User: Which surface of this bacterial FCD domain-containing protein does the nanobody cover?

Target: MCIKTYNQLMQRQESFLRKHYLFEMLIFEIYNTLQSFSPSSLNTVELFSELSPFLKARISFIMHSQTDASDLFKTHEEIIKYVADLLADKIFSIHVKNGGYYYEQVEK

Starting nanobody: QVQLQESGGGLVQPGGSLRLSCAASGSVLVVLINGWYRQAPGKQREQVATIKLFGPTRYADSVKGRFTISRDNAKNTVYLQMNSLKPEDTAVYYCNAIYLARNFRVGESWGQGTQVTVSS

The two are predicted to dock like this:
């Protein structure tokens, strides 16, 4: 996948999550969860399990009912990974190692 | 960009109470005040209490039963009620938030901190 096509996919994934009102809610919930478990590491399965029942149900409904979902996210874990990777990229204290994510405030 | 304004710190005797407030302001699409953290001299910053958008709160073991976090959505403010204060609660208390800016960029903000001192 070239850089241009990768960026287009990322924009489509963000737009999809925003269309379904998941983008900001998942950012907030995953951020809060990583801070709450600091400095312990959580993988995408554990992060999904910590979501509110509302968000779990919303994700499940969208994955089953939307025809364009499978082109953008193959599983709900890929949705979690997308948001957690975004947080790790944008929030200095969020790190990724061996498929796990953790919050640890470090000196700059 | 989001500004966090903490208030309510001070000097209090052991067994006393304080109520901290954290208010967010700024030109952003949406903000969530995540909770309260503290840092005592020579120690790393630690989580005290967090509050999720839809309900559950979490507390450090050392404050469970004594501290209560709550949110007032109308005022975009998060509170920390601190009861039965102990000398080991002495620290600078910080609130923290995550936000989406108008350009949909994700950002994190920390307050400047409010000093809580528990001593006789």

Expert: It covers a largely helical face. With both chains numbered sequentially, that includes a hydrophobic patch at target M25, I27, F28 and Y31, and a polar stretch at target N32, Q35 and S36. All structures and outcomes here are computed rather than measured, with a model scoring each interface.

User: What does V30A do? Binder V30, in CDR1, rests against target F28.

Expert: The design is far inferior by the score, and the start remains the working design. No reliable pose emerges. Alanine offers less hydrophobic surface, but that one contact hardly explains so large a drop.

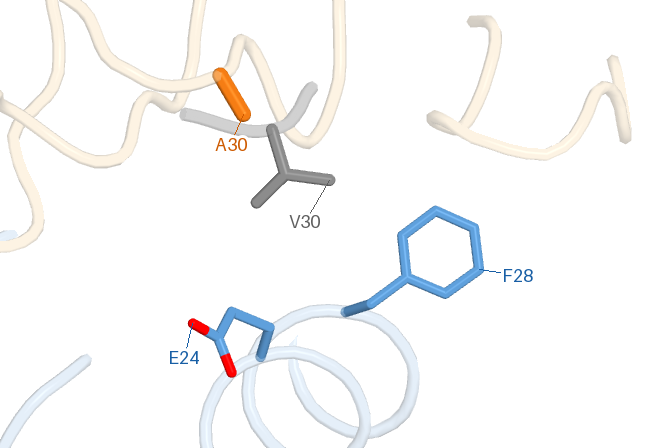
V30A near target E24 and F28, with the old side chain gray, the new one orange and target residues blue. Dashes in these pictures mark polar contacts in a single prediction; only those that persist from model to model count as bonds in the text.

User: And I98V? Binder I98, in CDR3, lies against target I27, F28 and Y31.

Expert: The score rates it inferior, so I98 stays. Its placement is uncertain; valine, one carbon shorter, may fill this hydrophobic patch less completely.

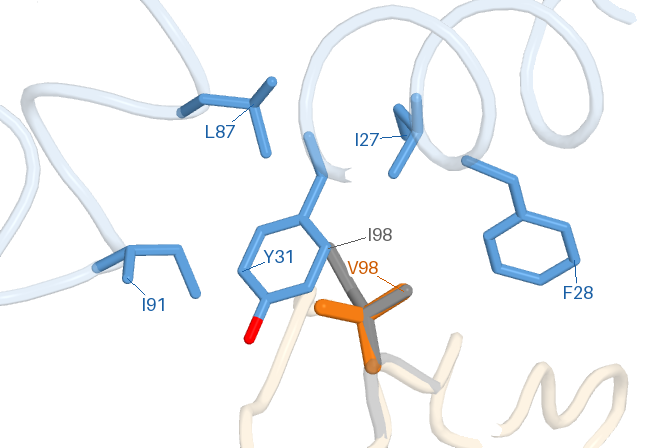
I98V laid onto the earlier pose, near target I27, F28 and Y31.

User: What about P56G in CDR2, where the proline makes no steady target contact?

Expert: It is superior by the score and becomes the working design. Glycine makes no steady contact either. Elsewhere, binder R45 gains a hydrogen bond to target Q105, while binder K52 loses its bond to target T33 and binder L100 leaves target F23. A more flexible loop may let the nanobody settle differently.

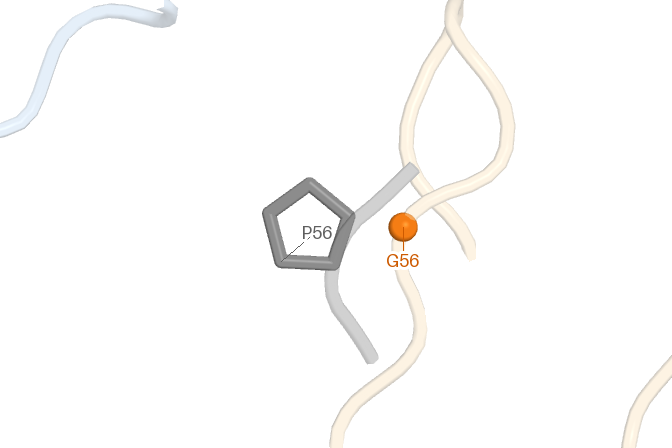
P56G, with no target residue close enough to be drawn.

User: How does F54L fare? Binder F54, in CDR2, nestles against the target's M25, S52, F54 and L55.

Expert: This replacement scores as inferior and is dropped. Leucine keeps target M25 and F54 but loses S52 and L55. Although binder L100 and V106 pick up target F23 and I91, respectively, the broad aromatic ring seems to suit this site better.

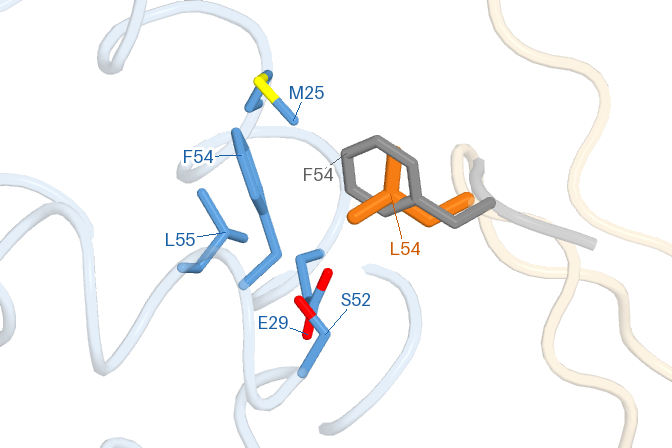
F54L beside target M25, S52, F54 and L55.

User: Binder N34, in CDR1, touches target Y31 and hydrogen-bonds to N32 and Q35. What happens with N34I?

Expert: By the score it is far inferior, so N34 stays. The model cannot place this design with confidence. Isoleucine's side chain forms no hydrogen bonds and probably leaves the target's two amides without a partner.

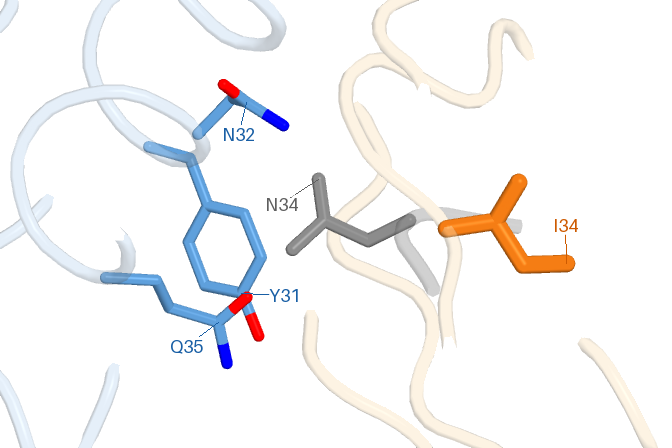
N34I laid onto the earlier pose, near target Y31, N32 and Q35.

User: What about I98L/L100R/F104W in CDR3? I98 covers target I27, F28 and Y31, L100 touches target E24, and F104 touches target R18.

Expert: The combination is inferior by the score and is not kept. L98 holds those contacts and adds target I91. R100 touches target F23 and forms a salt bridge with E24, but sits near the likewise positive R18. W104 only grazes target E14. Binder K52 regains its bond to target T33, while the N34 and R45 bonds to target Q35 and Q105 disappear. Charge repulsion and lost contacts may outweigh the gains, though no single replacement can be blamed.

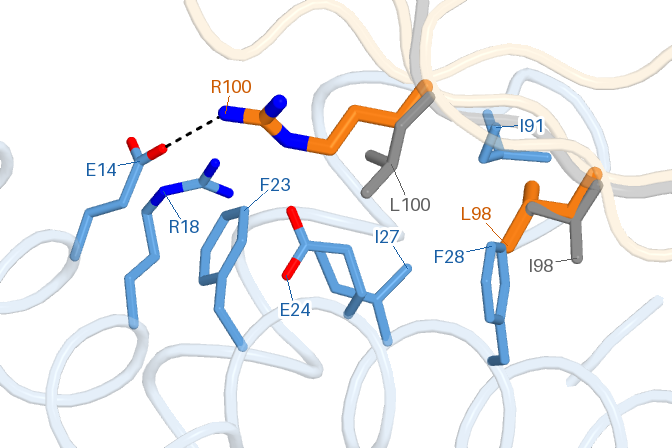
I98L/L100R amid target R18, F23, E24, I27, F28 and I91.

User: And I98N, at that same contact with target I27, F28 and Y31?

Expert: It comes out far inferior by the score, leaving the working design unchanged. There is no dependable pose, but burying a polar amide against hydrophobic side chains is likely costly.

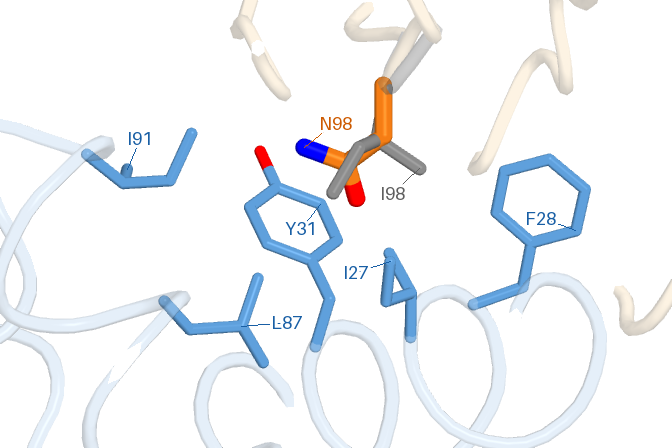
I98N laid onto the earlier pose, near target I27, F28 and Y31.

User: Binder N96, in CDR3, hydrogen-bonds to target Y31 and Q35. How does N96H do?

Expert: The score marks it far inferior, and N96 is retained. No convincing complex is predicted. Histidine can form hydrogen bonds, but its larger ring may not fit the spacing of these two partners.

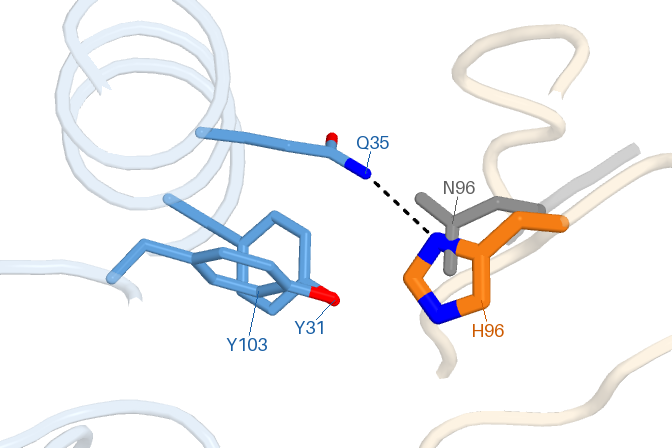
N96H near target Y31, Q35 and Y103.

User: What does E108R do? Binder E108, in CDR3, hydrogen-bonds to target Y31 and Y103 and lies against both and I91.

Expert: This design is far inferior by the score and is set aside. Its pose is unresolved. Glutamate can accept hydrogen bonds from both tyrosine hydroxyls, whereas arginine is a longer, positive donor and probably cannot take over that role.

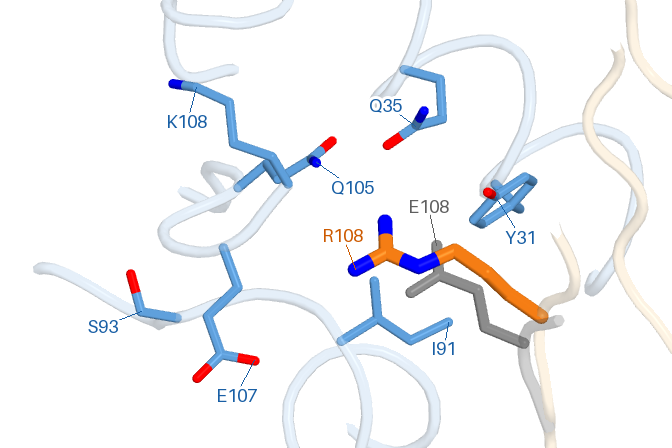
E108R near target Y31, I91, S93 and K108.

User: And A97H? Binder A97, in CDR3, only brushes target Y31.

Expert: A far inferior score results, so alanine stays. No trustworthy pose appears, and target contacts do not explain the loss. A bulky ring here might crowd the nanobody's own structure at the base of CDR3.

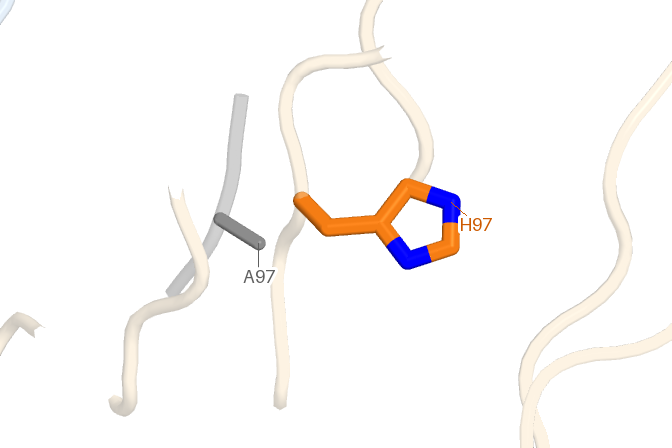
A97H, with no target residue near enough to be drawn.

User: Binder L53, in CDR2, leans on target M25. What comes of L53E?

Expert: Judged by the score, it is far inferior, and leucine remains. The model finds no firm placement. A charged carboxylate is probably a poor neighbor for methionine, which cannot make up for the water it would shed.

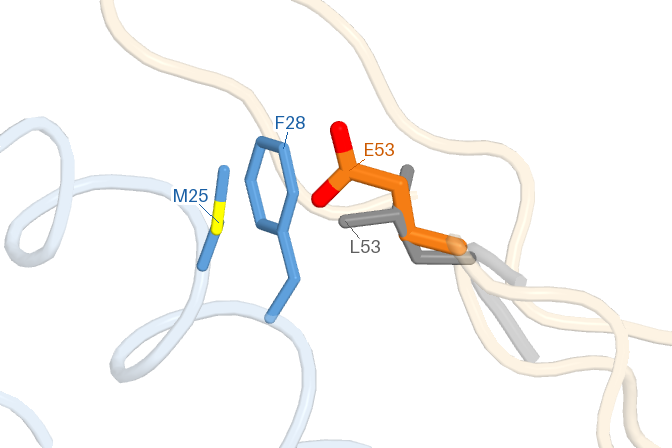
L53E beside target M25 and F28.

User: How about I98H, where isoleucine meets target I27, F28 and Y31?

Expert: It is far inferior by the score, so I98 carries on. With no reliable pose, the reason is an inference: a flat, polar ring matches this patch poorly. Together with valine and asparagine, it suggests that both size and hydrophobicity matter.

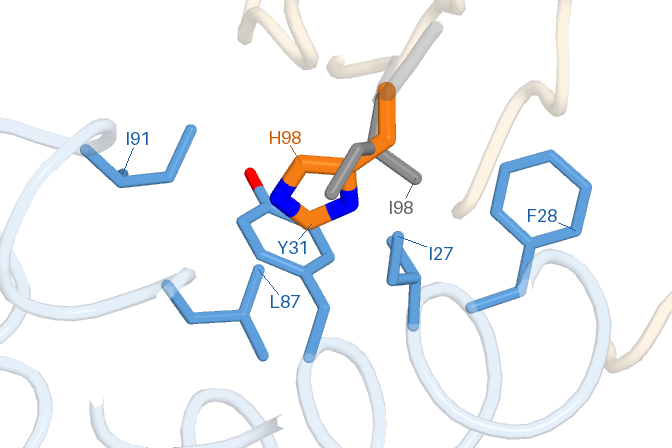
I98H laid onto the earlier pose, near target I27, F28 and Y31.

User: What does L100I do? Binder L100 currently touches target E24.

Expert: The score finds it superior, and it joins P56G in the working design. I100 keeps target E24 and adds F28, although binder N34 loses its bond to target Q35. Isoleucine branches closer to the backbone, which may bring hydrophobic surface within reach of the F28 ring.

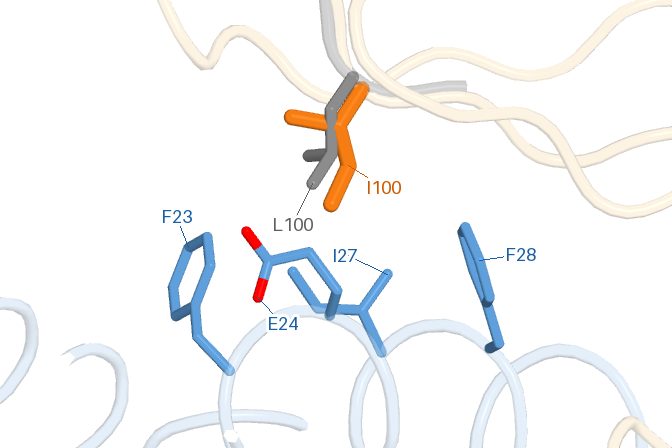
L100I among target F23, E24, I27 and F28.

User: And I51R/R58S/I98L? In CDR2, the I51 backbone hydrogen-bonds to target N32, and R58 lies on target S36 and F37. I98 covers target I27, F28 and Y31.

Expert: Together they are far inferior by the score, and none is kept. No clear pose emerges. Arginine at 51 might disturb the loop, and serine at 58 has much less reach, but the three effects cannot be separated.

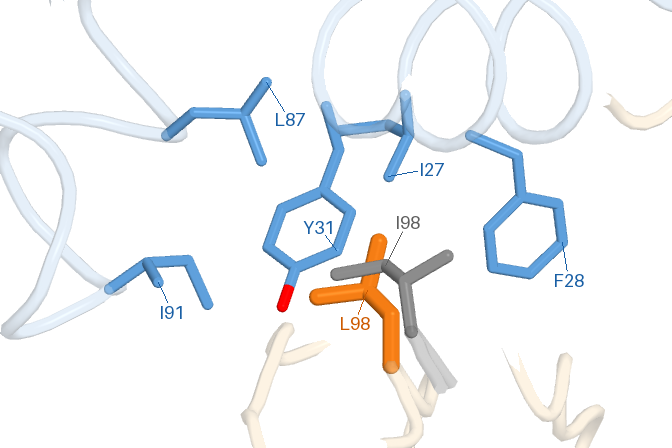
I98L near target I27, F28 and Y31.

User: What about N96D/I100L/F104N? Binder N96 touches target Y31 and bonds to Y31 and Q35, I100 contacts target E24 and F28, and F104 rests on target R18.

Expert: This set scores as inferior, so the working design stands. D96 keeps both hydrogen bonds but no longer packs against target Y31. L100 trades target F28 for F23, and N104 leaves target R18 to bond with E14. Binder Q47 gains a bond to the backbone of target Q35. Reduced packing may be responsible, consistent with the earlier preference for isoleucine at 100, but no replacement is isolated here.

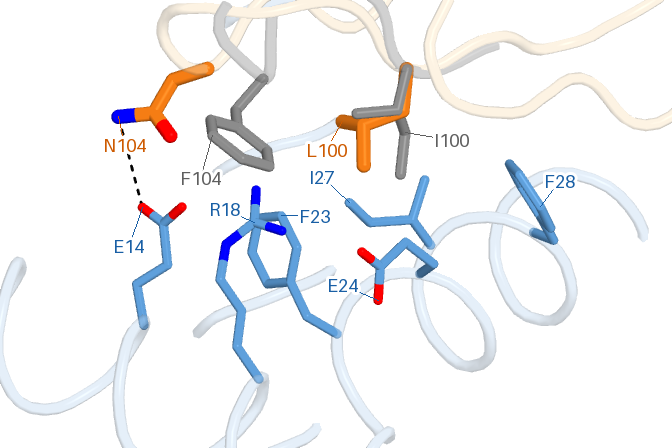
I100L/F104N near target E14, R18, F23, E24 and F28.

User: How does V30I/I98D/I100L fare? Binder V30 and I100 both touch target E24 and F28, while I98 meets target I27, F28 and Y31.

Expert: The result is far inferior by the score and is discarded. The pose is uncertain. Aspartate in the hydrophobic patch is a plausible cause, given the other polar residues at 98, though the accompanying replacements may contribute.

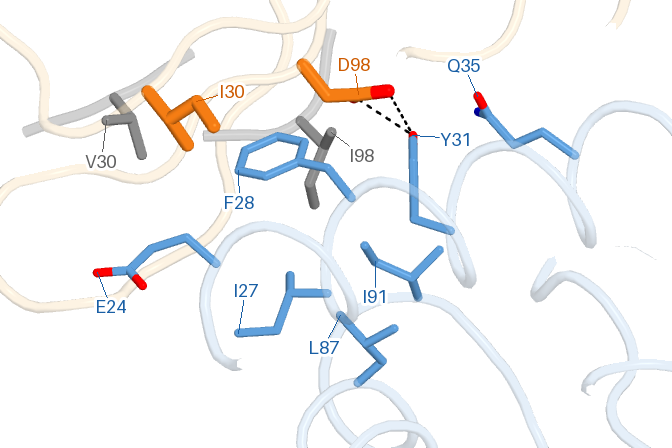
V30I/I98D near target E24, I27, F28 and Y31.

User: And V30A/F104K/V106P? Binder V30 contacts target E24 and F28, F104 rests on target R18, and V106, in CDR3, touches target I27 and K90.

Expert: This design is superior by the score and becomes the working design. A30 keeps only target F28. K104 still lies against target R18 and adds a hydrogen bond involving the backbone. P106 keeps target I27 and K90 and adds L86 and L87, while binder R105 gains contact with target K90.

Proline may stiffen the loop and seat it on those leucines, but the credit belongs to the set. V30A was far inferior alone in the starting design, so its effect appears to depend on its surroundings, or the other replacements offset it.

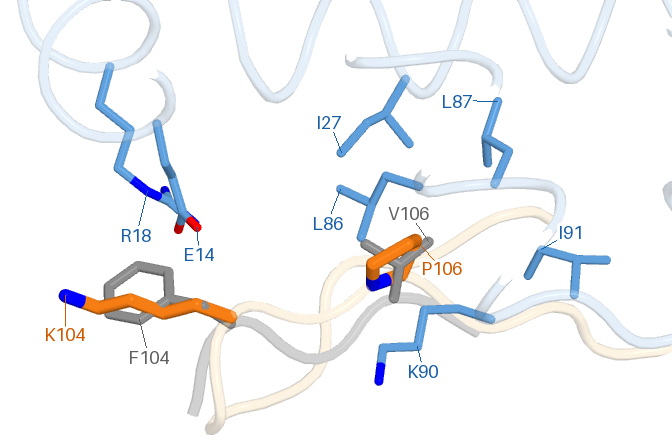
F104K/V106P near target R18, I27, L86, L87 and K90.

User: Which design is best overall?

Expert: The one carrying V30A/P56G/L100I/F104K/V106P. It is far superior to the start by the score, with a confidently predicted interface, although whether it really binds is unknown.

Final nanobody: QVQLQESGGGLVQPGGSLRLSCAASGSVLAVLINGWYRQAPGKQREQVATIKLFGGTRYADSVKGRFTISRDNAKNTVYLQMNSLKPEDTAVYYCNAIYIARNKRPGESWGQGTQVTVSS

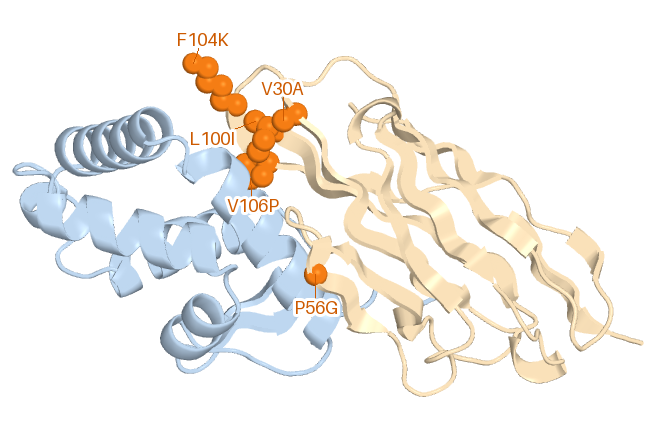
The whole final complex, with the target pale blue, the binder pale orange and side chains that differ from the start as orange spheres.

User: What does this target want from a binder?

Expert: The predictions favor hydrophobic cover over target I27, F28 and Y31, with isoleucine at binder 98 and 100. Around target M25 and L55, they favor binder L53 and an aromatic ring at binder 54.

They also favor well-fitted hydrogen-bonding groups: binder N34 for target N32, N96 for target Y31 and Q35, and E108 for target Y31 and Y103. Glycine is preferred to proline at binder 56, away from direct contact. Proline at 106, reaching target L86 and L87, is supported only in combination with A30 and K104.

The predictions argue against smaller or polar residues at binder 98, a negative charge at 53, a hydrophobic replacement at 34, bulky rings at 96 or 97, and a reversed charge at 108.